# Designing a minibinder against a Georgenia STAS domain

A phenylalanine on one of the target's helices was the landmark of this site, its aromatic ring set among leucine and valine side chains with a glutamate nearby. The target was a STAS domain-containing protein from Georgenia, and the starting design was a minibinder of 94 residues.

Target sequence: MPSDAFASGSAAVLASPTRVRIVLAGELDLAIRSDIEEACRDARRYRLPVDLDVRNVTFMDSSIVVLIFSLAASSPLRVIGSTELVQFLFDVTGLAARVEMLEEDPGFPST

Starting binder sequence: MRRRLRGLRKARAVILYNPSTRTATVAFQVEGRTYGVVVEDPEQIRRLKEAAKRSNGFIDVEAEMDPDDPDRVERLFHDGRELDLRSPSRRVLQ

In silico complex, binder last:
Amino acid sequence: MPSDAFASGSAAVLASPTRVRIVLAGELDLAIRSDIEEACRDARRYRLPVDLDVRNVTFMDSSIVVLIFSLAASSPLRVIGSTELVQFLFDVTGLAARVEMLEEDPGFPST
Amino acid sequence: MRRRLRGLRKARAVILYNPSTRTATVAFQVEGRTYGVVVEDPEQIRRLKEAAKRSNGFIDVEAEMDPDDPDRVERLFHDGRELDLRSPSRRVLQ
């Protein structure tokens, strides 16, 4: 079930033998920051290349951008489905230069 | 057609809230150069964050650039209201 009505964002981790994917959606701010932080830590434990799926993100504050910088520093990061908002945020913060930006989902291994 | 006072540059901006310092950076680009202007007033920050959330994360701003220092934003407006800028933090973001 979703969290309470005030948490308008979500974070999930999908794992496969070859990749890990963090899926973010909605409004990413202080209310969901700890969940995103945990998702990042969880993803790091796999020691695999990481996808960050942002196609359903509608807002992101600087505390979340900082977490993404940390993730990009610790593993190669592909960012999937960036919206105009996310693209602009990553451009103005310098994060776009540190990640591979993909418009289309290259697929996620299910086995 | 005003010279110095009409030199406002219209830009689309995002709000980068820093919960540790409780400040917001209004970040925007003009002619390929990125600017970040720090806002510290809690009421102004609240209004900017609410406006951004209602507008798919973007707000519109008008910036007066320092004619003698292209790295400095002299004044910044949102919705016709001048924002109370943090005086030493009108730097270009990198």

All structures and outcomes described here were predicted by computation, and none was measured in an experiment.

In the starting model, that ring, the target's Phe88, met the binder's Val14, Gln29 and Phe58. The binder's first strand ran from Arg12, paired with the target's Glu84, through Leu16 to Tyr17, which hydrogen-bonded to the target's Ser62. Each round changed the baseline, meaning the best binder so far, and was judged against it.

## Round 1

Changing threonine 34 to tyrosine was predicted to leave binding about the same. On the binder's third strand, threonine had rested against the target's Val92, and the larger ring reached Phe88 as well. Elsewhere, a backbone hydrogen bond between binder Asn18 and target Ser62 disappeared. The extra reach brought no net gain, and threonine stayed.

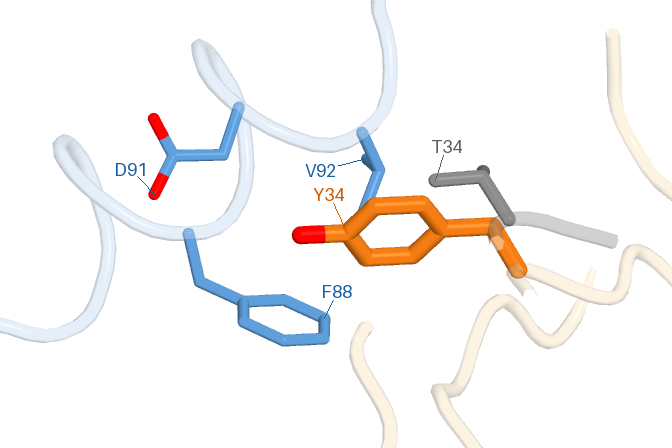
Threonine 34 to tyrosine, with the old side chain in gray, the new one in orange and the target's Phe88, Asp91 and Val92 in blue. Dashes in these pictures mark polar contacts in a single prediction; the discussion ignores those that don't recur across predictions.

## Round 2

Together, alanine 13 to isoleucine and phenylalanine 58 to leucine were predicted to weaken binding. The binder's Ala13, on the first strand, had no stable target contact, while its loop residue Phe58 lay against the target's Glu84, Leu85 and Phe88. The variant could not be placed reliably and was dropped. Losing the broad ring may have hurt, but neither change was tested alone.

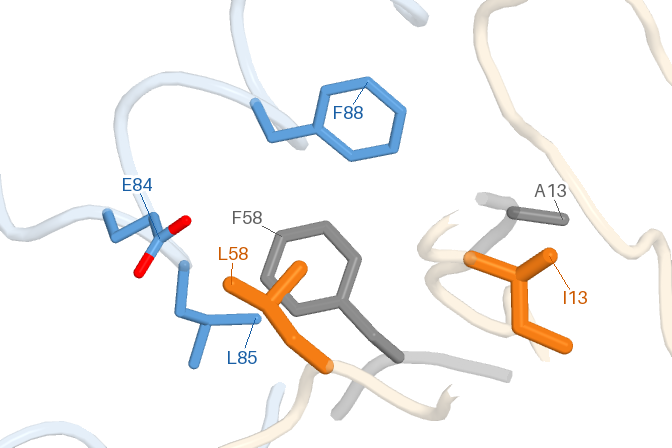
Phenylalanine 58 to leucine and alanine 13 to isoleucine, with the target's Glu84, Leu85 and Phe88.

## Round 3

Phenylalanine 58 to tryptophan made little difference to predicted binding. Tryptophan covered the same target residues, Glu84, Leu85 and Phe88, suggesting that this loop position had room for a larger aromatic group but no use for the extra area. The baseline kept phenylalanine.

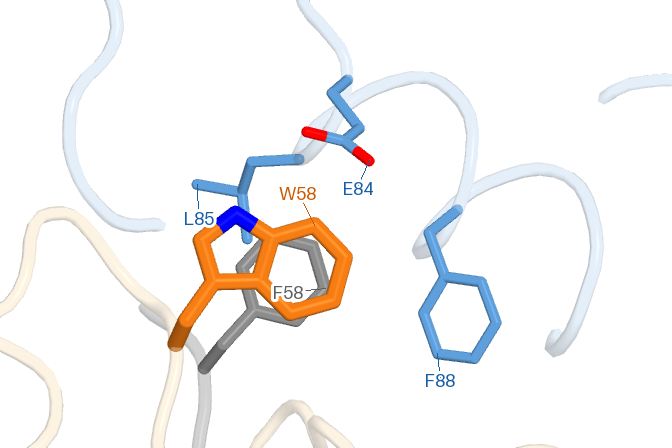
Phenylalanine 58 to tryptophan beside the target's Glu84, Leu85 and Phe88.

## Round 4

The pairing of arginine 12 to tyrosine with glutamine 29 to leucine was predicted to weaken binding. The binder's Arg12 had formed a salt bridge with target Glu84, and its second-strand Gln29 had touched target Phe88 and Val92. Neutral tyrosine cannot replace that charge pair, a plausible cost, but no dependable arrangement of the complex emerged and either change could have contributed. Both were discarded.

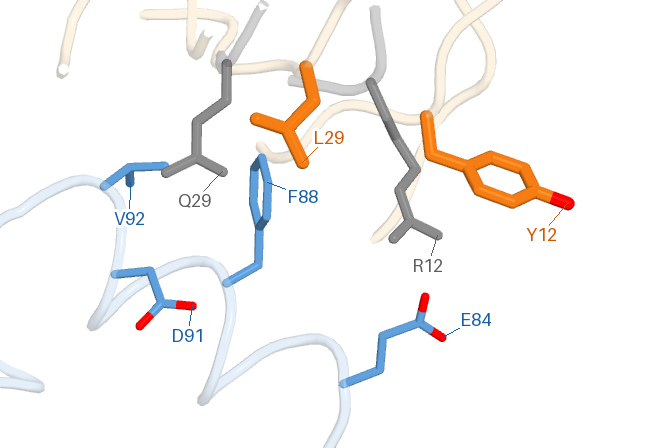
Glutamine 29 to leucine and arginine 12 to tyrosine, with the target's Glu84, Phe88, Asp91 and Val92.

## Round 5

Tyrosine 17 to histidine and serine 20 to aspartate were together predicted to strengthen binding greatly. The binder's His17 preserved the backbone hydrogen bonding to target Ser62. In the following loop, where Ser20 had made no lasting contact, Asp20 formed a salt bridge with the target's Arg33. Binder Pro19 also settled against target Asp61, while binder Asn18 lost its hydrogen bond to Ser62.

Placing a carboxylate opposite arginine offered the most visible explanation, although a contribution from histidine could not be excluded. Both changes entered the baseline.

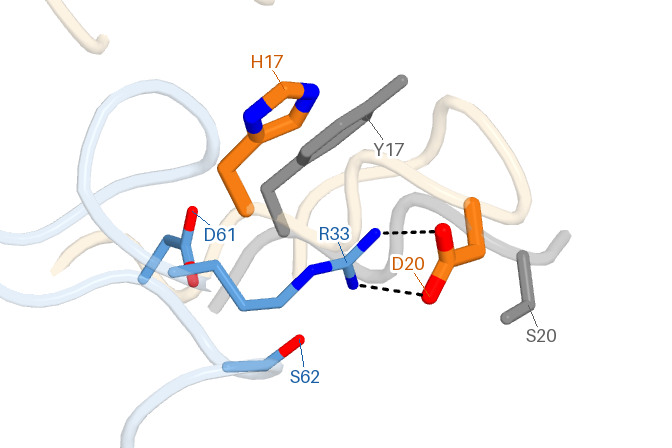
Tyrosine 17 to histidine and serine 20 to aspartate, with the target's Arg33, Asp61 and Ser62.

## Round 6

Leucine 16 to arginine, combined with alanine 27 to glycine, was predicted to weaken binding severely. The binder's Leu16 had nestled against target Leu89 and Thr93, and its Ala27 against target Val92. The variant had no trustworthy bound structure and was set aside. Arginine probably brought charge into a largely nonpolar patch, while glycine removed a methyl group and may have loosened the second strand.

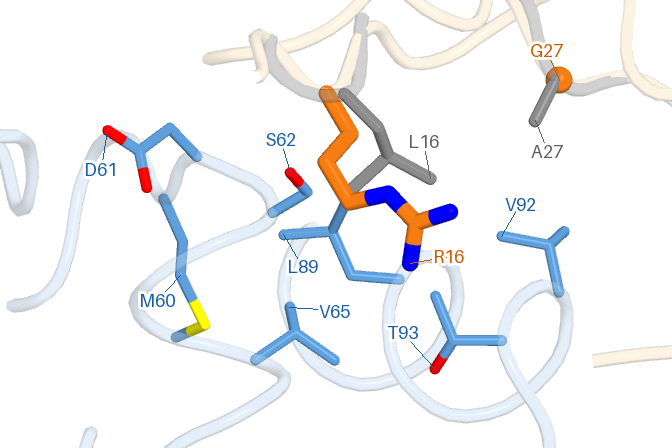
Leucine 16 to arginine and alanine 27 to glycine, overlaid on the earlier design's pose, with target residues including Ser62, Leu89, Val92 and Thr93.

## Round 7

Predicted binding weakened with aspartate 20 to glutamate and asparagine 56 to histidine. Despite its identical charge, the binder's Glu20 did not hold the salt bridge to target Arg33, and binder Pro19 came away from target Asp61. At binder loop position 56, both side chains only grazed the target's Thr58 and Leu85. This pointed to side-chain length at position 20, without isolating it. Neither change was kept.

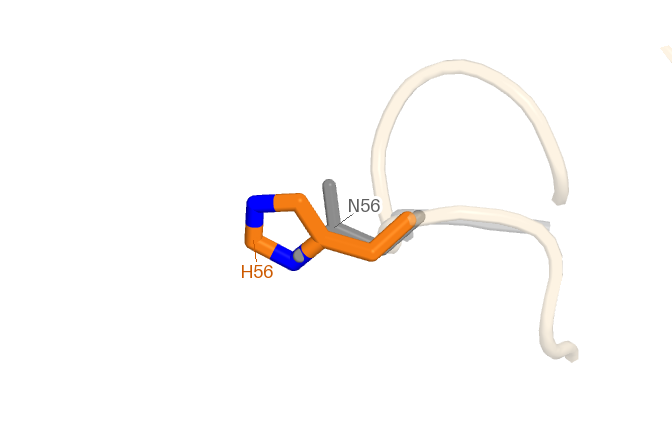
Asparagine 56 to histidine, with no target residue near enough to be drawn.

## Round 8

With phenylalanine 28 to methionine, predicted binding held steady. Either hydrophobic side chain at this second-strand position merely brushed the target's Phe88. The neighbouring binder residue Gln29 picked up contact with target Val92, to no evident benefit, and the baseline stood.

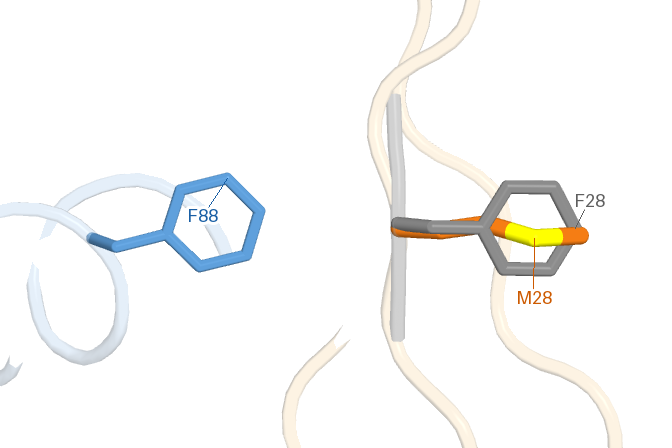
Phenylalanine 28 to methionine near the target's Phe88.

## Round 9

Changing lysine 53 to histidine was predicted to weaken binding. In the baseline, this lysine on the binder's first helix lay against the target's Glu27 and Phe59 and formed a salt bridge with Glu27. Histidine still touched Phe59 but offered Glu27 a hydrogen bond instead. A shorter, mostly neutral side chain probably suited this acidic edge less well, even though binder Leu16 gained contact with target Ser62. Lysine was retained.

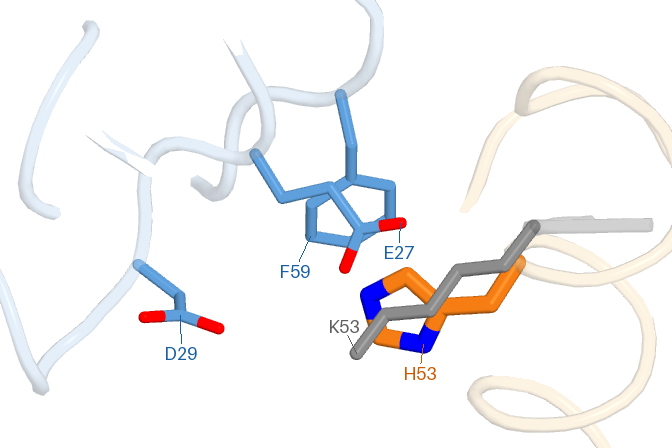
Lysine 53 to histidine, with the target's Glu27, Asp29 and Phe59.

## Round 10

Leucine 16 to methionine and aspartate 20 to serine were jointly predicted to weaken binding sharply. Methionine kept the contact with target Leu89 but lost Thr93, and serine gave up the salt bridge to target Arg33. Binder Pro19 also parted from target Ser63. Packing and charge pairing suffered together, so the cost could not be divided between them. The baseline was unchanged.

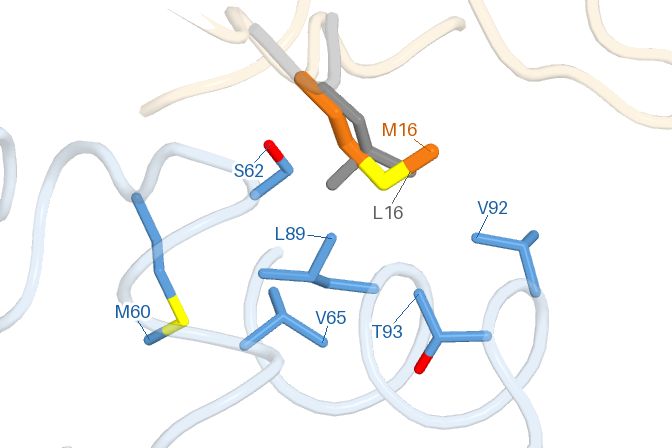
Leucine 16 to methionine among the target's Met60, Ser62, Val65, Leu89, Val92 and Thr93.

## Round 11

Lysine 49 to valine was predicted to strengthen binding by a large margin. From the binder's first helix, both side chains touched the target's Phe59, but with valine present, binder Ala52 met that ring too. A compact nonpolar group probably fitted the aromatic surface better than a long, charged one, letting the next helical turn engage. Val49 joined the baseline.

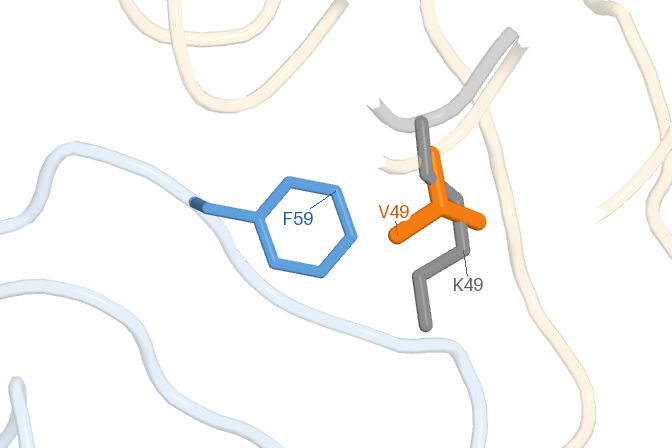
Lysine 49 to valine beside the target's Phe59.

## Round 12

Changing leucine 16 to tyrosine was predicted to weaken binding greatly. Tyrosine retained the contacts with target Leu89 and Thr93 and extended to Ser62 and Val65, but binder Ala27 lost touch with target Val92. The bulky ring may have propped the binder's sheet away from the target helix, so that wider contact meant a poorer fit. Leucine remained.

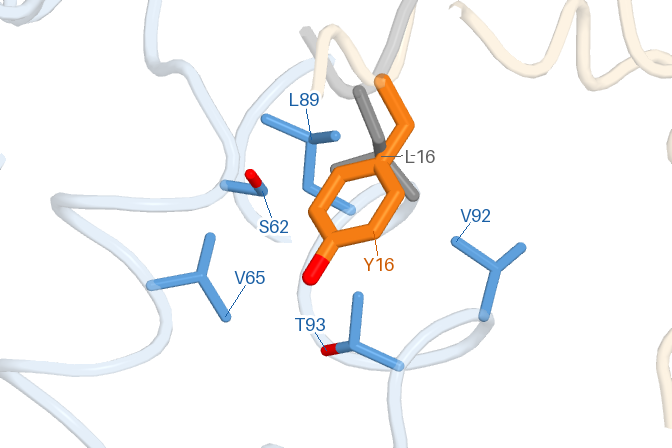
Leucine 16 to tyrosine, with the target's Ser62, Val65, Leu89, Val92 and Thr93.

## Round 13

Methionine 1 to serine and arginine 90 to alanine left predicted binding essentially unaltered. These loop positions near the two ends of the binder chain had no persistent target contact before or after, and neither change was adopted.

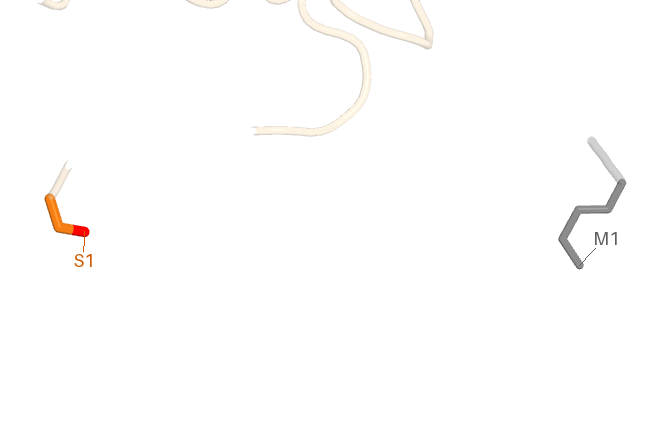
Methionine 1 to serine, with the old binder overlaid on the new pose and no target residue within drawing range.

## Round 14

Glycine 57 to asparagine was predicted to weaken binding severely. Glycine, in the loop just before the binder's Phe58, had skimmed the target's Thr58 and Leu85. Asparagine pressed against target Phe59 and Leu85, while binder Val14 lost contact with target Leu89. A side chain here may have crowded the interface or disturbed a backbone shape that suited glycine. The change was rejected.

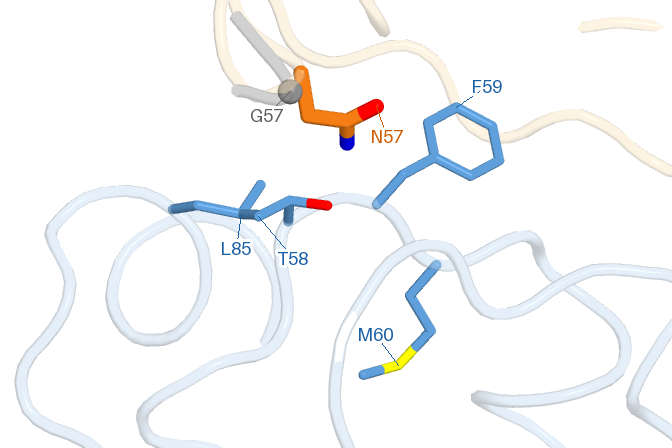
Glycine 57 to asparagine, with the target's Thr58, Phe59, Met60 and Leu85.

## Round 15

Aspartate 68 to glutamate had no appreciable effect on predicted binding. The change preserved the charge at a binder loop position that did not steadily engage the target in either form. Aspartate stayed.

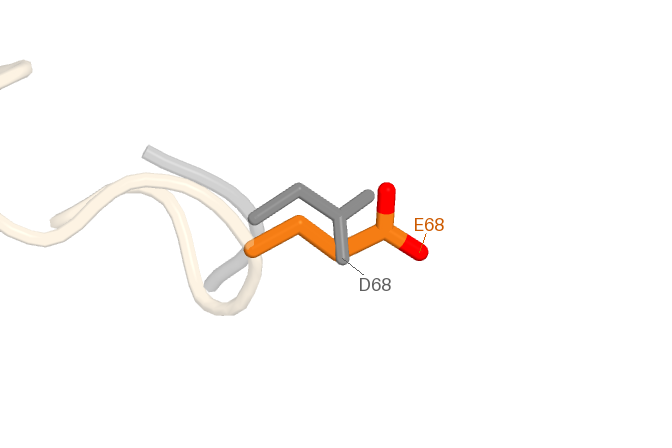
Aspartate 68 to glutamate, with no target residue close enough to show.

## Round 16

Binding was predicted to stay much the same after proline 67 to glutamate and serine 87 to aspartate. Neither binder loop position had a regular partner on the target, and the added negative charges found none. The baseline carried on without them.

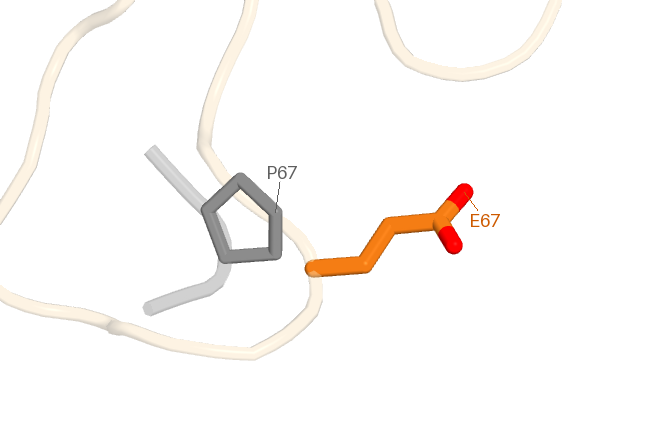
Proline 67 to glutamate, too far from the target for any of its residues to appear.

## Round 17

Arginine 86 to alanine was predicted to be roughly neutral for binding. This binder loop residue made no sustained target contact with either side chain, so removing its charge apparently cost the interface nothing. The change was not carried forward.

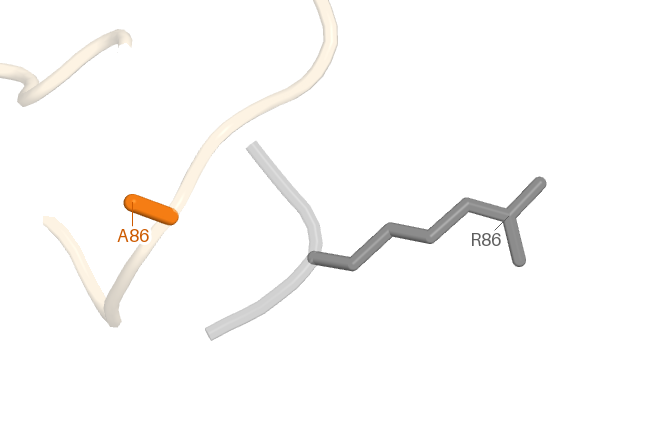
Arginine 86 to alanine, with the old binder superimposed on the new pose and no target residue near enough to draw.

## Round 18

Asparagine 18 to aspartate, together with aspartate 68 to glutamate, left predicted binding about level. On the binder's first strand, residue 18 only just reached target Ser62 as either amide or acid, and binder residue 68 again had no stable contact. Neither change was kept.

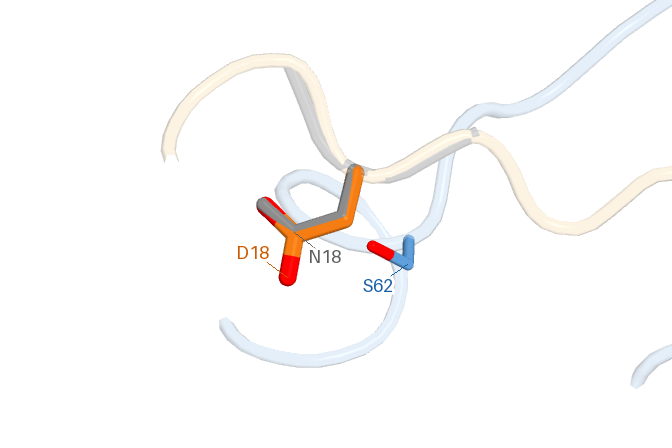
Asparagine 18 to aspartate near the target's Ser62.

## The final design

The best design was the baseline from round 11, carrying tyrosine 17 to histidine, serine 20 to aspartate and lysine 49 to valine. It was predicted to bind far more strongly than the start, and its interface was modelled with confidence.

Final binder sequence: MRRRLRGLRKARAVILHNPDTRTATVAFQVEGRTYGVVVEDPEQIRRLVEAAKRSNGFIDVEAEMDPDDPDRVERLFHDGRELDLRSPSRRVLQ

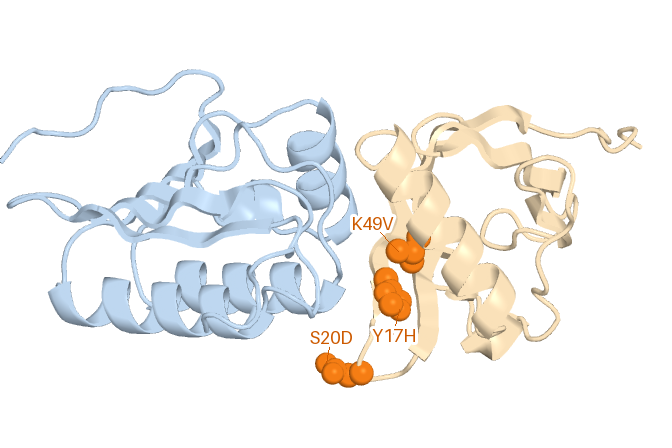
The whole final complex, with the target in pale blue, the binder in pale orange and the side chains that differ from the start as orange spheres.

## What the target wanted from a binder

The predictions favored a close, mostly nonpolar fit along the target helix bearing Phe88, Leu89, Val92 and Thr93, supplied by the binder's Val14, Leu16, Ala27, Gln29, Thr34 and Phe58. Leucine was preferred at binder position 16: every variant that replaced it fared far worse, although only tyrosine was tested alone. Position 58 accepted phenylalanine or tryptophan, with glycine preferred beside it at 57. Against the target's Phe59, the models favored the small hydrophobic side chains of binder Val49 and Ala52.

Around this core, the favored design matched charges. Binder Arg12 paired with target Glu84, binder Lys53 with target Glu27 or Asp29 depending on the model, and binder Asp20 with target Arg33. The evidence for positions 12 and 20 came only from paired changes, but it pointed to a positive side chain at 12 and a short acidic one at 20. The binder's His17 maintained backbone hydrogen bonding to target Ser62.

The predictions argued against extra bulk, and probably charge, at binder position 16, against crowding position 57, and against giving up the salt bridges. Changes to loops out of contact with the target offered little, and reaching more target residues did not by itself strengthen predicted binding.